Mutating a minibinder against an isocitrate lyase/phosphoenolpyruvate mutase family protein

The target is an isocitrate lyase/phosphoenolpyruvate mutase family protein from Pseudomonadota, possibly just one domain of it.

Target sequence: AETIALAAQIGLVGGSIEDATGDAQSPIYPFELAVERVRAAVAAARRLPFTFTLAARAENYLHGRADLGDTIRRLVAYAEAGADVLYAPGLTSREEILALVTAVAPRPVNVLVGLPSLRLSLDELADLGVKRVSLGSGLARVAYGAFFQAALELAARGSLVATGQALPFERINNLFKT

Starting binder: DEDFAAYYVSTDGGDKLVVEYRNERGIVIVVEFPLNPRTYRINRFLFEIAKRVFRERAERRRSS

Structure prediction before any mutation:
């Protein structure tokens, strides 16, 4: 189970709460319980002596319960319970995203990028009113993929084409100067 | 910094490092680097690179 966690590095502190249970038979908490969990998390966050941003996640689409109406109903209720940011990973179409943004306005909506079916650009997401875009670990995985592919090409064909994409040592060193 | 943040998150499911960067359209881009035992060292290194890239971009926009 996921819990609210506190971490700060540059004065920014936040956390998330989601309605997934971890149980395959009942993967999503009943509506009323999920709302109560969000309300409790908000109360705890508000007792902190500093500003804490709470994101509430509706996990329907990730757990095979792709019901836009229920997802929006849950996120609206989470926003009313005091969640600062609303998040429905798995939404893939402009119509679904626009519907959510409209329903929870003016609360910001986060969109997860990197799922196979999402083909919208950052500019298109901005046009829909999206305020946050998460890549998850996607950027790290791009680095892994580039390395993996270059190694395969070298081993299989002796290709050095990928080295033309390599960052010069000088630029690497400059990234770490203070 | 209004356009840049980097921070650590600890959860029961694991720790991660996070970089946030707000672009010219006002969208906050969020990138995460999980710190599980198998990826810990490489992901810390990639986080430091990402942090510097986005921080420098944010600073250049502010100064231009």
């Amino acid at each position: 189970a996921e819990t609210i966690a506190l971490a700060a590095q540059i004065g920014l502190v936040g956390g998330s709460i989601e309605d997934a249970t971890g149980d395959a038979q009942s993967p999503i908490y009943p509506f009323e319980l999920a709302v109560e969990r969000v309300r409790a998390a908000v109360a705890a966050a508000r007792r902190l002596p500093f500003t804490f941003t709470l994101a509430a996640r509706a996990e329907n689409y990730l757990h095979g319960r792709a019901d836009l109406g229920d997802t929006i109903r849950r996120l609206v209720a989470y926003a009313e319970a005091g969640a600062d940011v609303l998040y429905a990973p798995g939404l893939t179409s402009r119509e679904e995203i626009l519907a959510l943004v409209t329903a929870v306005a003016p609360r910001p909506v986060n969109v997860l990028v990197g799922l196979p079916s999402l083909r919208l650009s950052l500019d298109e997401l901005a046009d829909l009113g999206v305020k946050r875009v998460s890549l998850g670990s996607g950027l790290a995985r791009v680095a892994y993929g580039a390395f993996f592919q270059a190694a395969l090409e070298l081993a299989a064909r002796g290709s050095l084409v990928a080295t033309g994409q390599a960052l010069p040592f000088e630029r690497i060193n400059n990234l770490f100067k203070t | 910094d209004e356009d840049f943040a980097a921070y650590y998150v600890s959860t029961d499911g694991g720790d991660k490092l996070v970089v946030e960067y707000r672009n010219e359209r006002g969208i906050v881009i969020v990138v995460e680097f999980p710190l599980n035992p198998r990826t810990y060292r490489i992901n810390r290194f990639l986080f430091e690179i990402a942090k510097r890239v986005f921080r420098e971009r944010a600073e250049r926009r502010r100064s231009s």

All structures and binding outcomes here are computed predictions, and none has been measured.

In the first step, L46F with R52D, the predicted interaction with the target is weakened. The binder's L46 rests against target A140 and A143, while its R52 lies on target L175 and F176 and hydrogen bonds to the L175 backbone. The variant has no reliable docked structure. Phenylalanine may crowd the alanines, or aspartate may be too short to replace arginine, but the two effects can't be separated.

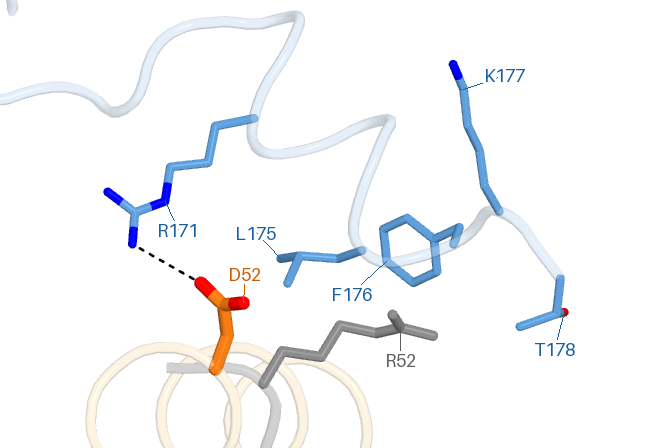
R52D near target L175 and F176, with the old side chain gray, the new one orange and target residues blue. Only one of the repeated predictions is pictured each time, with dashes for its possible hydrogen bonds; the text counts only contacts that most of the models share.

Prediction places the next pair, Y8K and K16F, level with the best design so far, still the starting binder. Neither position holds a steady contact before or after, which probably explains why such different chemistry is tolerated. Binder E48 picks up a contact with target F176, to no evident benefit.

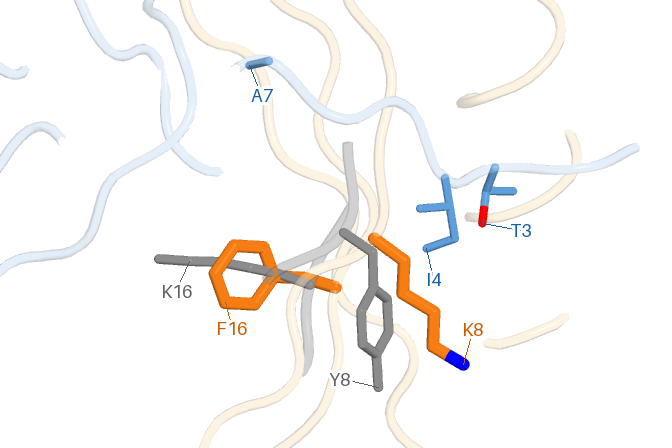
Y8K and K16F, with target T3, I4 and A7.

The binder with E56R is a stronger predicted hit, and this mutation is kept. The glutamate, on the binder's helix, only grazes target L175. Arginine lies against that leucine and hydrogen bonds to the backbone of target N174, L175 and K177. Its reach and its ability to donate to backbone carbonyls likely explain the gain, which comes despite binder Y7 loosening from target L12.

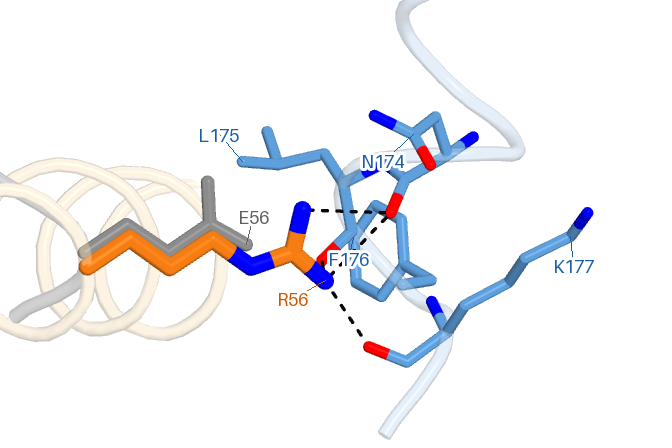
E56R beside target N174, L175, F176 and K177.

Expected affinity after Y8M and R52M stands level with that of the E56R design, so neither is kept. Binder position 8 stays out of contact. Methionine at 52 only brushes target L175 and F176, where arginine packed properly, and binder I49 trades target F176 for L175. With R56 present, a positive charge at 52 appears dispensable.

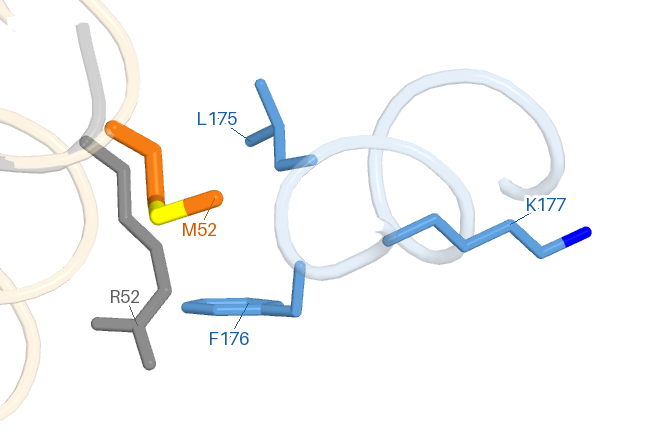
R52M beside target L175, F176 and K177.

Next come V28W, F45Y and F47L, and the predicted consequence is greatly weakened binding. Binder V28 pairs its backbone with target K131 and V133 and touches R132, binder F45 leans on target F176, and binder F47 has no steady partner. No dependable complex emerges for the variant. A bulky ring on the pairing strand or a hydroxyl at a greasy contact could be responsible, as could a change in the binder's own packing.

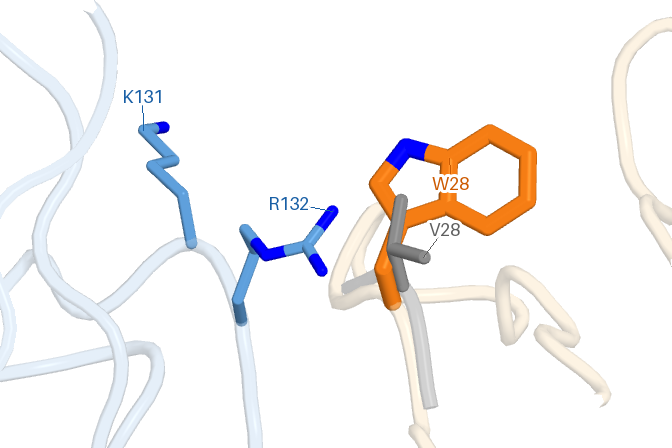
V28W next to target K131 and R132.

With I27L alone, modelled binding holds. The binder's isoleucine sits among target L125, A126, R132 and V133. Leucine keeps the last two and otherwise meets target L122, V130 and K131, while binder R56 loses its bond to the target K177 backbone. This largely nonpolar site seems to accept either shape, and isoleucine stays.

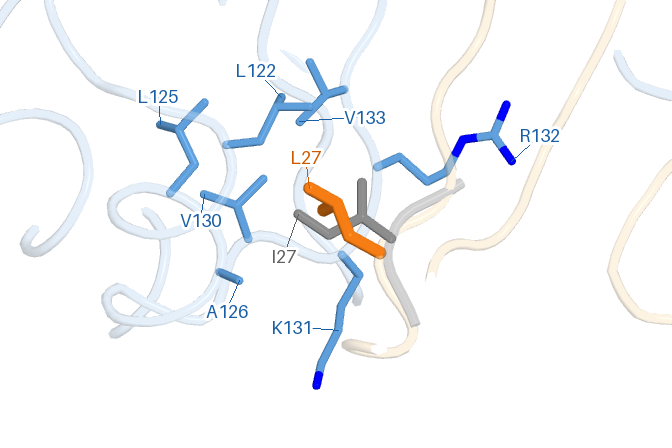
I27L among target L122, L125, A126 and V130 to V133.

In the A5P and F45M variant, the predicted interaction is severely weakened. Binder A5 has only a glancing contact with target L12, whereas binder F45 packs against target F176, and the variant cannot be placed with any certainty. Proline removes a backbone NH and may disrupt the binder's first strand, while methionine gives up an aromatic contact. Either could be enough.

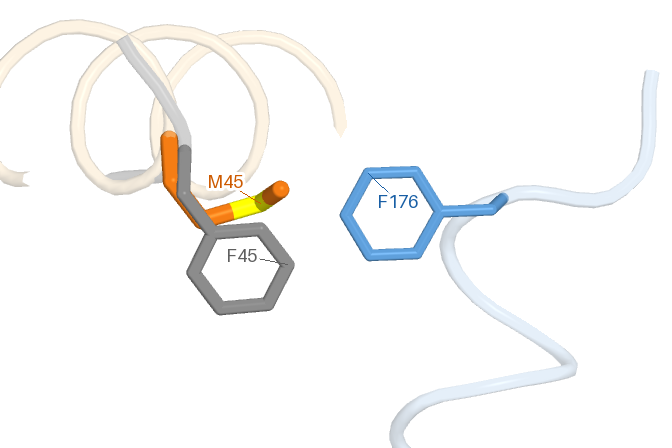
F45M beside target F176.

Prediction puts Y7R, D12K and E24P together above the best design so far, and all three are carried forward. Binder Y7 skims target A7, A8 and L12, whereas arginine hydrogen bonds to the L12 backbone, at the price of approaching the positive target R132. Binder positions 12 and 24 are in loops and stay out of contact. The new bond is a plausible contributor, but altered charge or a stiffer loop could matter too.

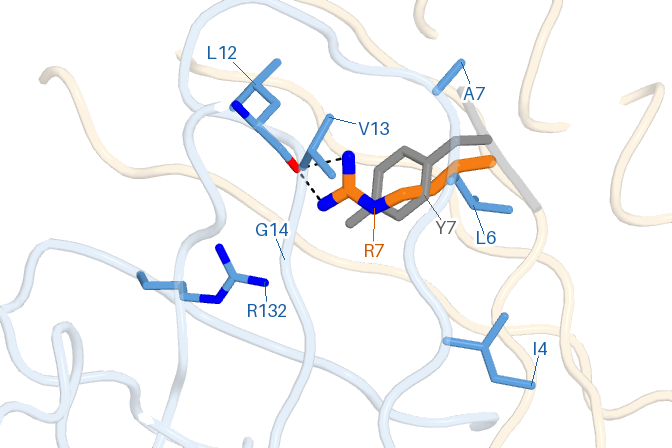
Y7R near target A7, L12 and R132.

The binder with A5I and V30W is a weaker predicted hit. Position 5 has no steady contact either way. Tryptophan at 30 keeps valine's backbone bonds to target V133 and L135 and its packing on R132 and S134. However, binder E20 loses its salt bridge to target R132, and binder R7 is no longer near that arginine. The large ring may be disturbing this area, though it isn't tested alone.

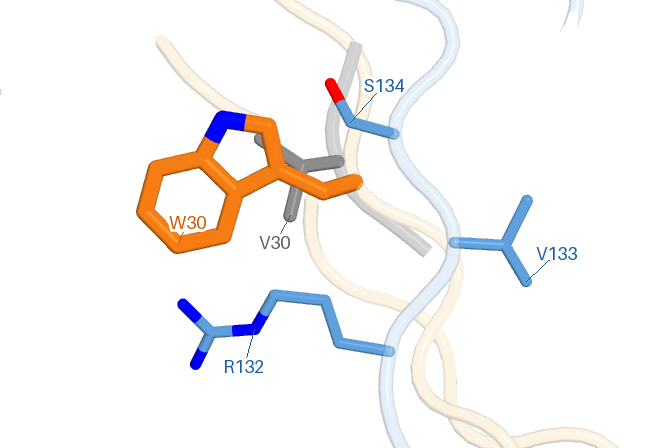
V30W over target R132, V133 and S134.

Computed affinity after F4V stands about where it was. Neither side chain engages the target, so shrinking this strand residue apparently costs little. Elsewhere, binder V53 gains contact with target L175 and binder R56 loses its bond to that residue's backbone. The mutation is dropped.

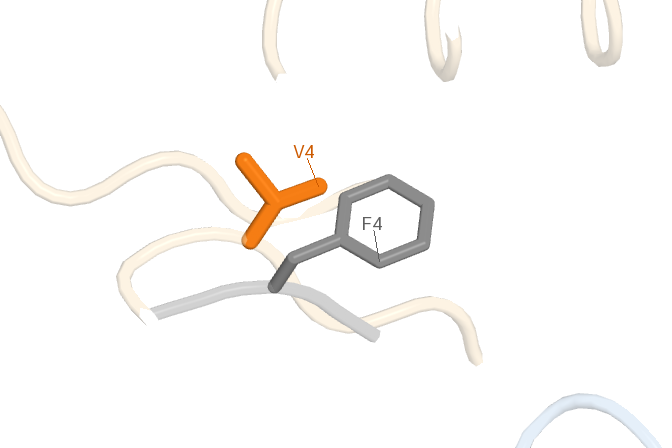
F4V, with no target residue close enough to show.

The expected consequence of E2Y is preserved binding. This binder loop position has no lasting contact as glutamate or tyrosine, so the added ring seems to have nothing to grip. It isn't kept.

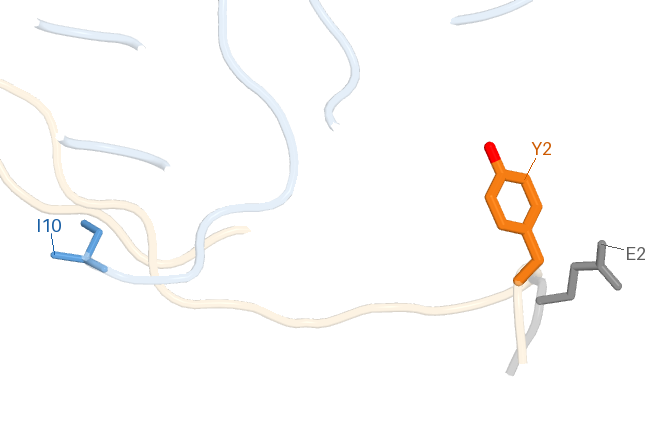
E2Y, with target I10.

For D1Y with V30A, predicted binding worsens sharply. Binder position 1 stays out of contact. Alanine at 30 retains the backbone pairing and touches target S134, but no longer reaches target R132. New contacts from binder V28 to target R132 and binder V53 to target L175 don't rescue it. Together with the tryptophan variant, this suggests that position 30 suits a compact, strand-favoring side chain like valine, although both variants carry a second mutation.

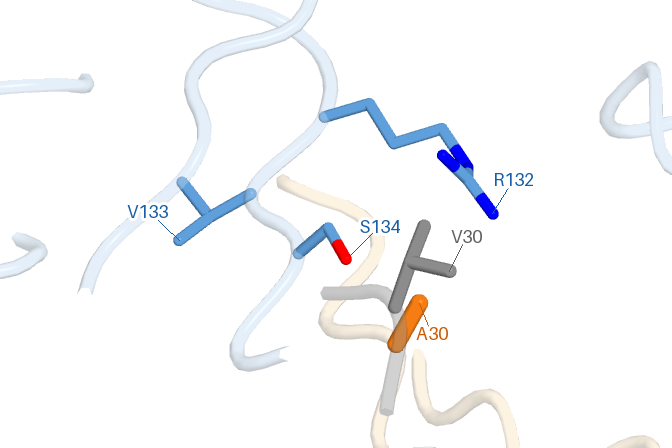
V30A over target R132, V133 and S134.

In the variant with V28K, I42Y and R52M, the modelled interaction is much weakened. The binder shifts on the target, though K28 keeps the backbone pairing and Y42 still meets target Y144. Methionine at 52 keeps target L175 but loses the backbone bond and F176. Binder I49 also leaves target F176, and the salt bridge from binder E20 to target R132 goes. R52M was tolerated earlier, so suspicion leans toward the other two, perhaps the lysine placed near target K131 and R132.

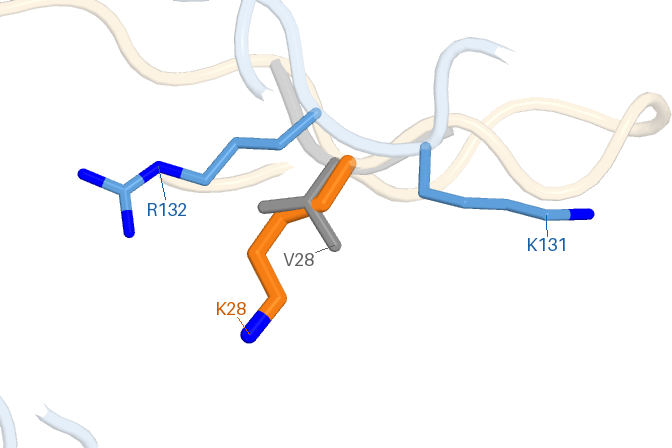
V28K next to target K131 and R132.

Prediction ranks D1S with Y40R above the best design so far, and both are kept. Neither binder position has a steady target contact before or after, and binder E20 even loses its salt bridge to target R132. The contacts don't explain this gain, though it suggests that the bridge is not essential.

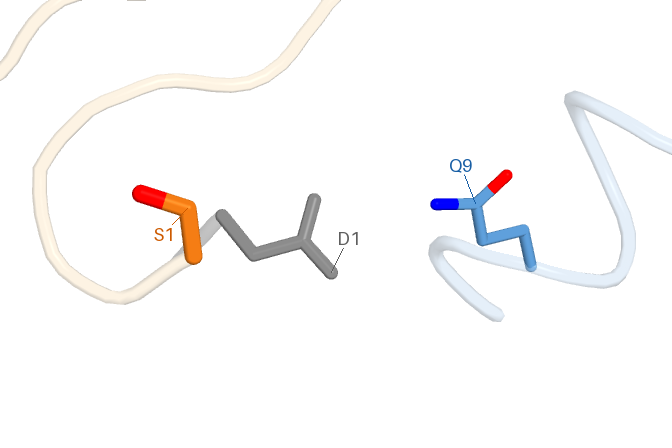
D1S, with target Q9.

The binder with I27V, I29K and I49V is a far weaker predicted hit. It sits differently on the target: K29 takes over the backbone bonds that binder V28 made to target K131 and V133, so the strand pairing slips by a residue. Binder V27 leaves its nonpolar site and just grazes target K131, and binder R25 loses its salt bridge to target D123, while binder V49 still touches target F176. Putting a charge where I29 packed on target L122 could drive the slip, possibly helped by the smaller residue at 27.

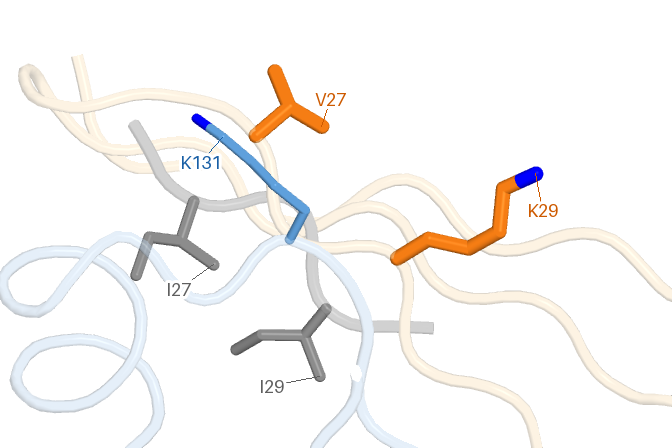
I27V and I29K near target K131, with the old binder laid onto the new pose.

Expected affinity after R7N and L17Y stands level with the best design so far, so neither is kept. Binder R7 by now rests on target I10, while asparagine only brushes target A7, and binder position 17 makes no steady contact. Binder E20 gains target L12, and binder R22 bonds to the target I10 backbone. These may compensate, or arginine at 7 may simply matter little.

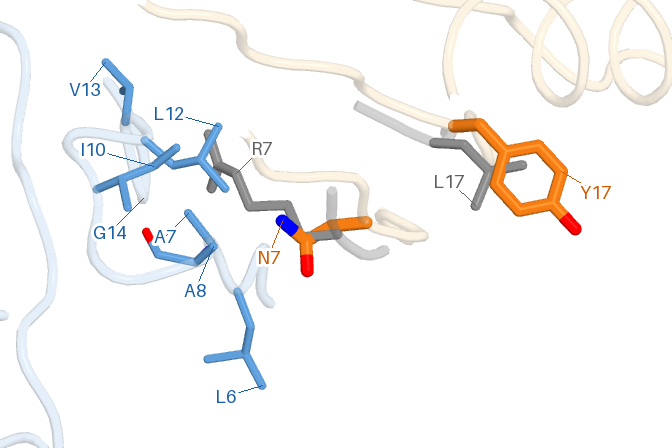
R7N and L17Y near target A7, I10 and L12.

The computed consequence of V53I is preserved binding. Both side chains sit at the fringe of target L175, so the extra carbon seems to add no useful packing. Valine stays.

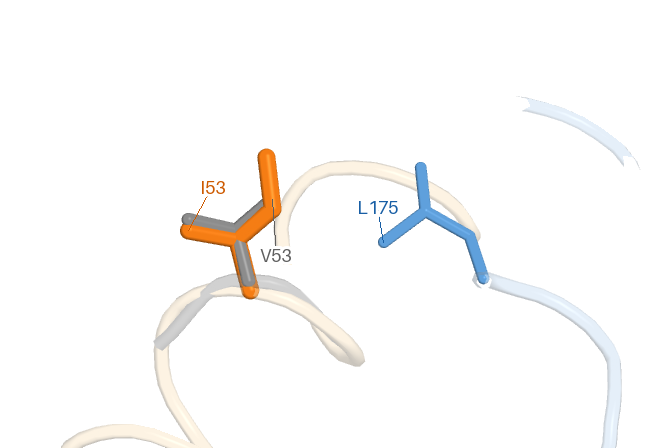
V53I beside target L175.

With R7W and I42V, predicted binding worsens. Tryptophan packs on target L12 in place of I10, and valine still contacts target Y144. Binder E20 regains its salt bridge to target R132, yet the variant falls behind. Valine may cover the tyrosine less well, or tryptophan may fit awkwardly, but the contacts don't settle it.

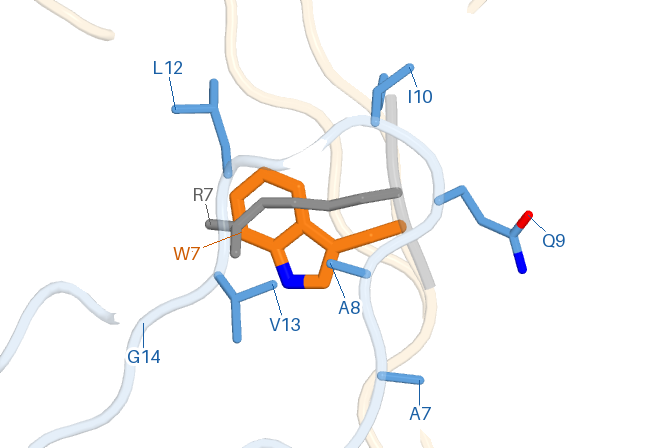
R7W near target I10 and L12.

The best design overall carries D1S, Y7R, D12K, E24P, Y40R and E56R. It is predicted to bind far better than the starting binder, and its modelled interface is a confident one.

Final binder: SEDFAARYVSTKGGDKLVVEYRNPRGIVIVVEFPLNPRTRRINRFLFEIAKRVFRRRAERRRSS

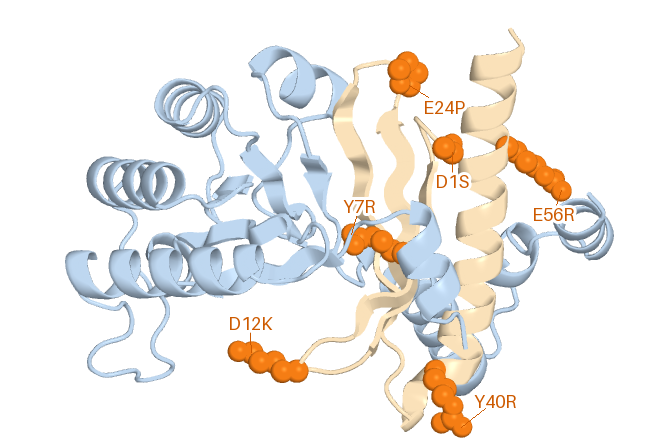
The final complex, with the target pale blue, the binder pale orange and the mutated side chains as orange spheres.

The predictions favor a binder strand that pairs through the backbones of V28, V30 and E32 with target K131, V133, L135 and G136. Its side chains are best kept nonpolar and moderate in size from 27 to 31: isoleucine or leucine at 27, isoleucine at 29 against target L122, and valines at 28, 30 and 31. On either side, binder R25 forms salt bridges with target D123 and D127, and binder F33 and P34 cover target A140 and S137, though these three were never varied.

On the binder's helix, the favored design keeps I42 and a hydrogen-bonding N43 at target Y144, L46 over target A140 and A143, and F45 and I49 against target F176. A long side chain at 52, arginine or methionine, suits target L175. Arginine at 56, reaching the target backbone around N174, is the only gain traced to a single mutation.

The predictions argue against tryptophan or lysine at 28, lysine at 29, tryptophan or alanine at 30, aspartate at 52 and proline in the binder's first strand, and for leaving 42, 45 and 46 alone. All these cautions come from combined mutations, so the blame on any one is tentative. Binder positions 2, 4, 8, 16, 17 and 53 look tolerant of the substitutions tried.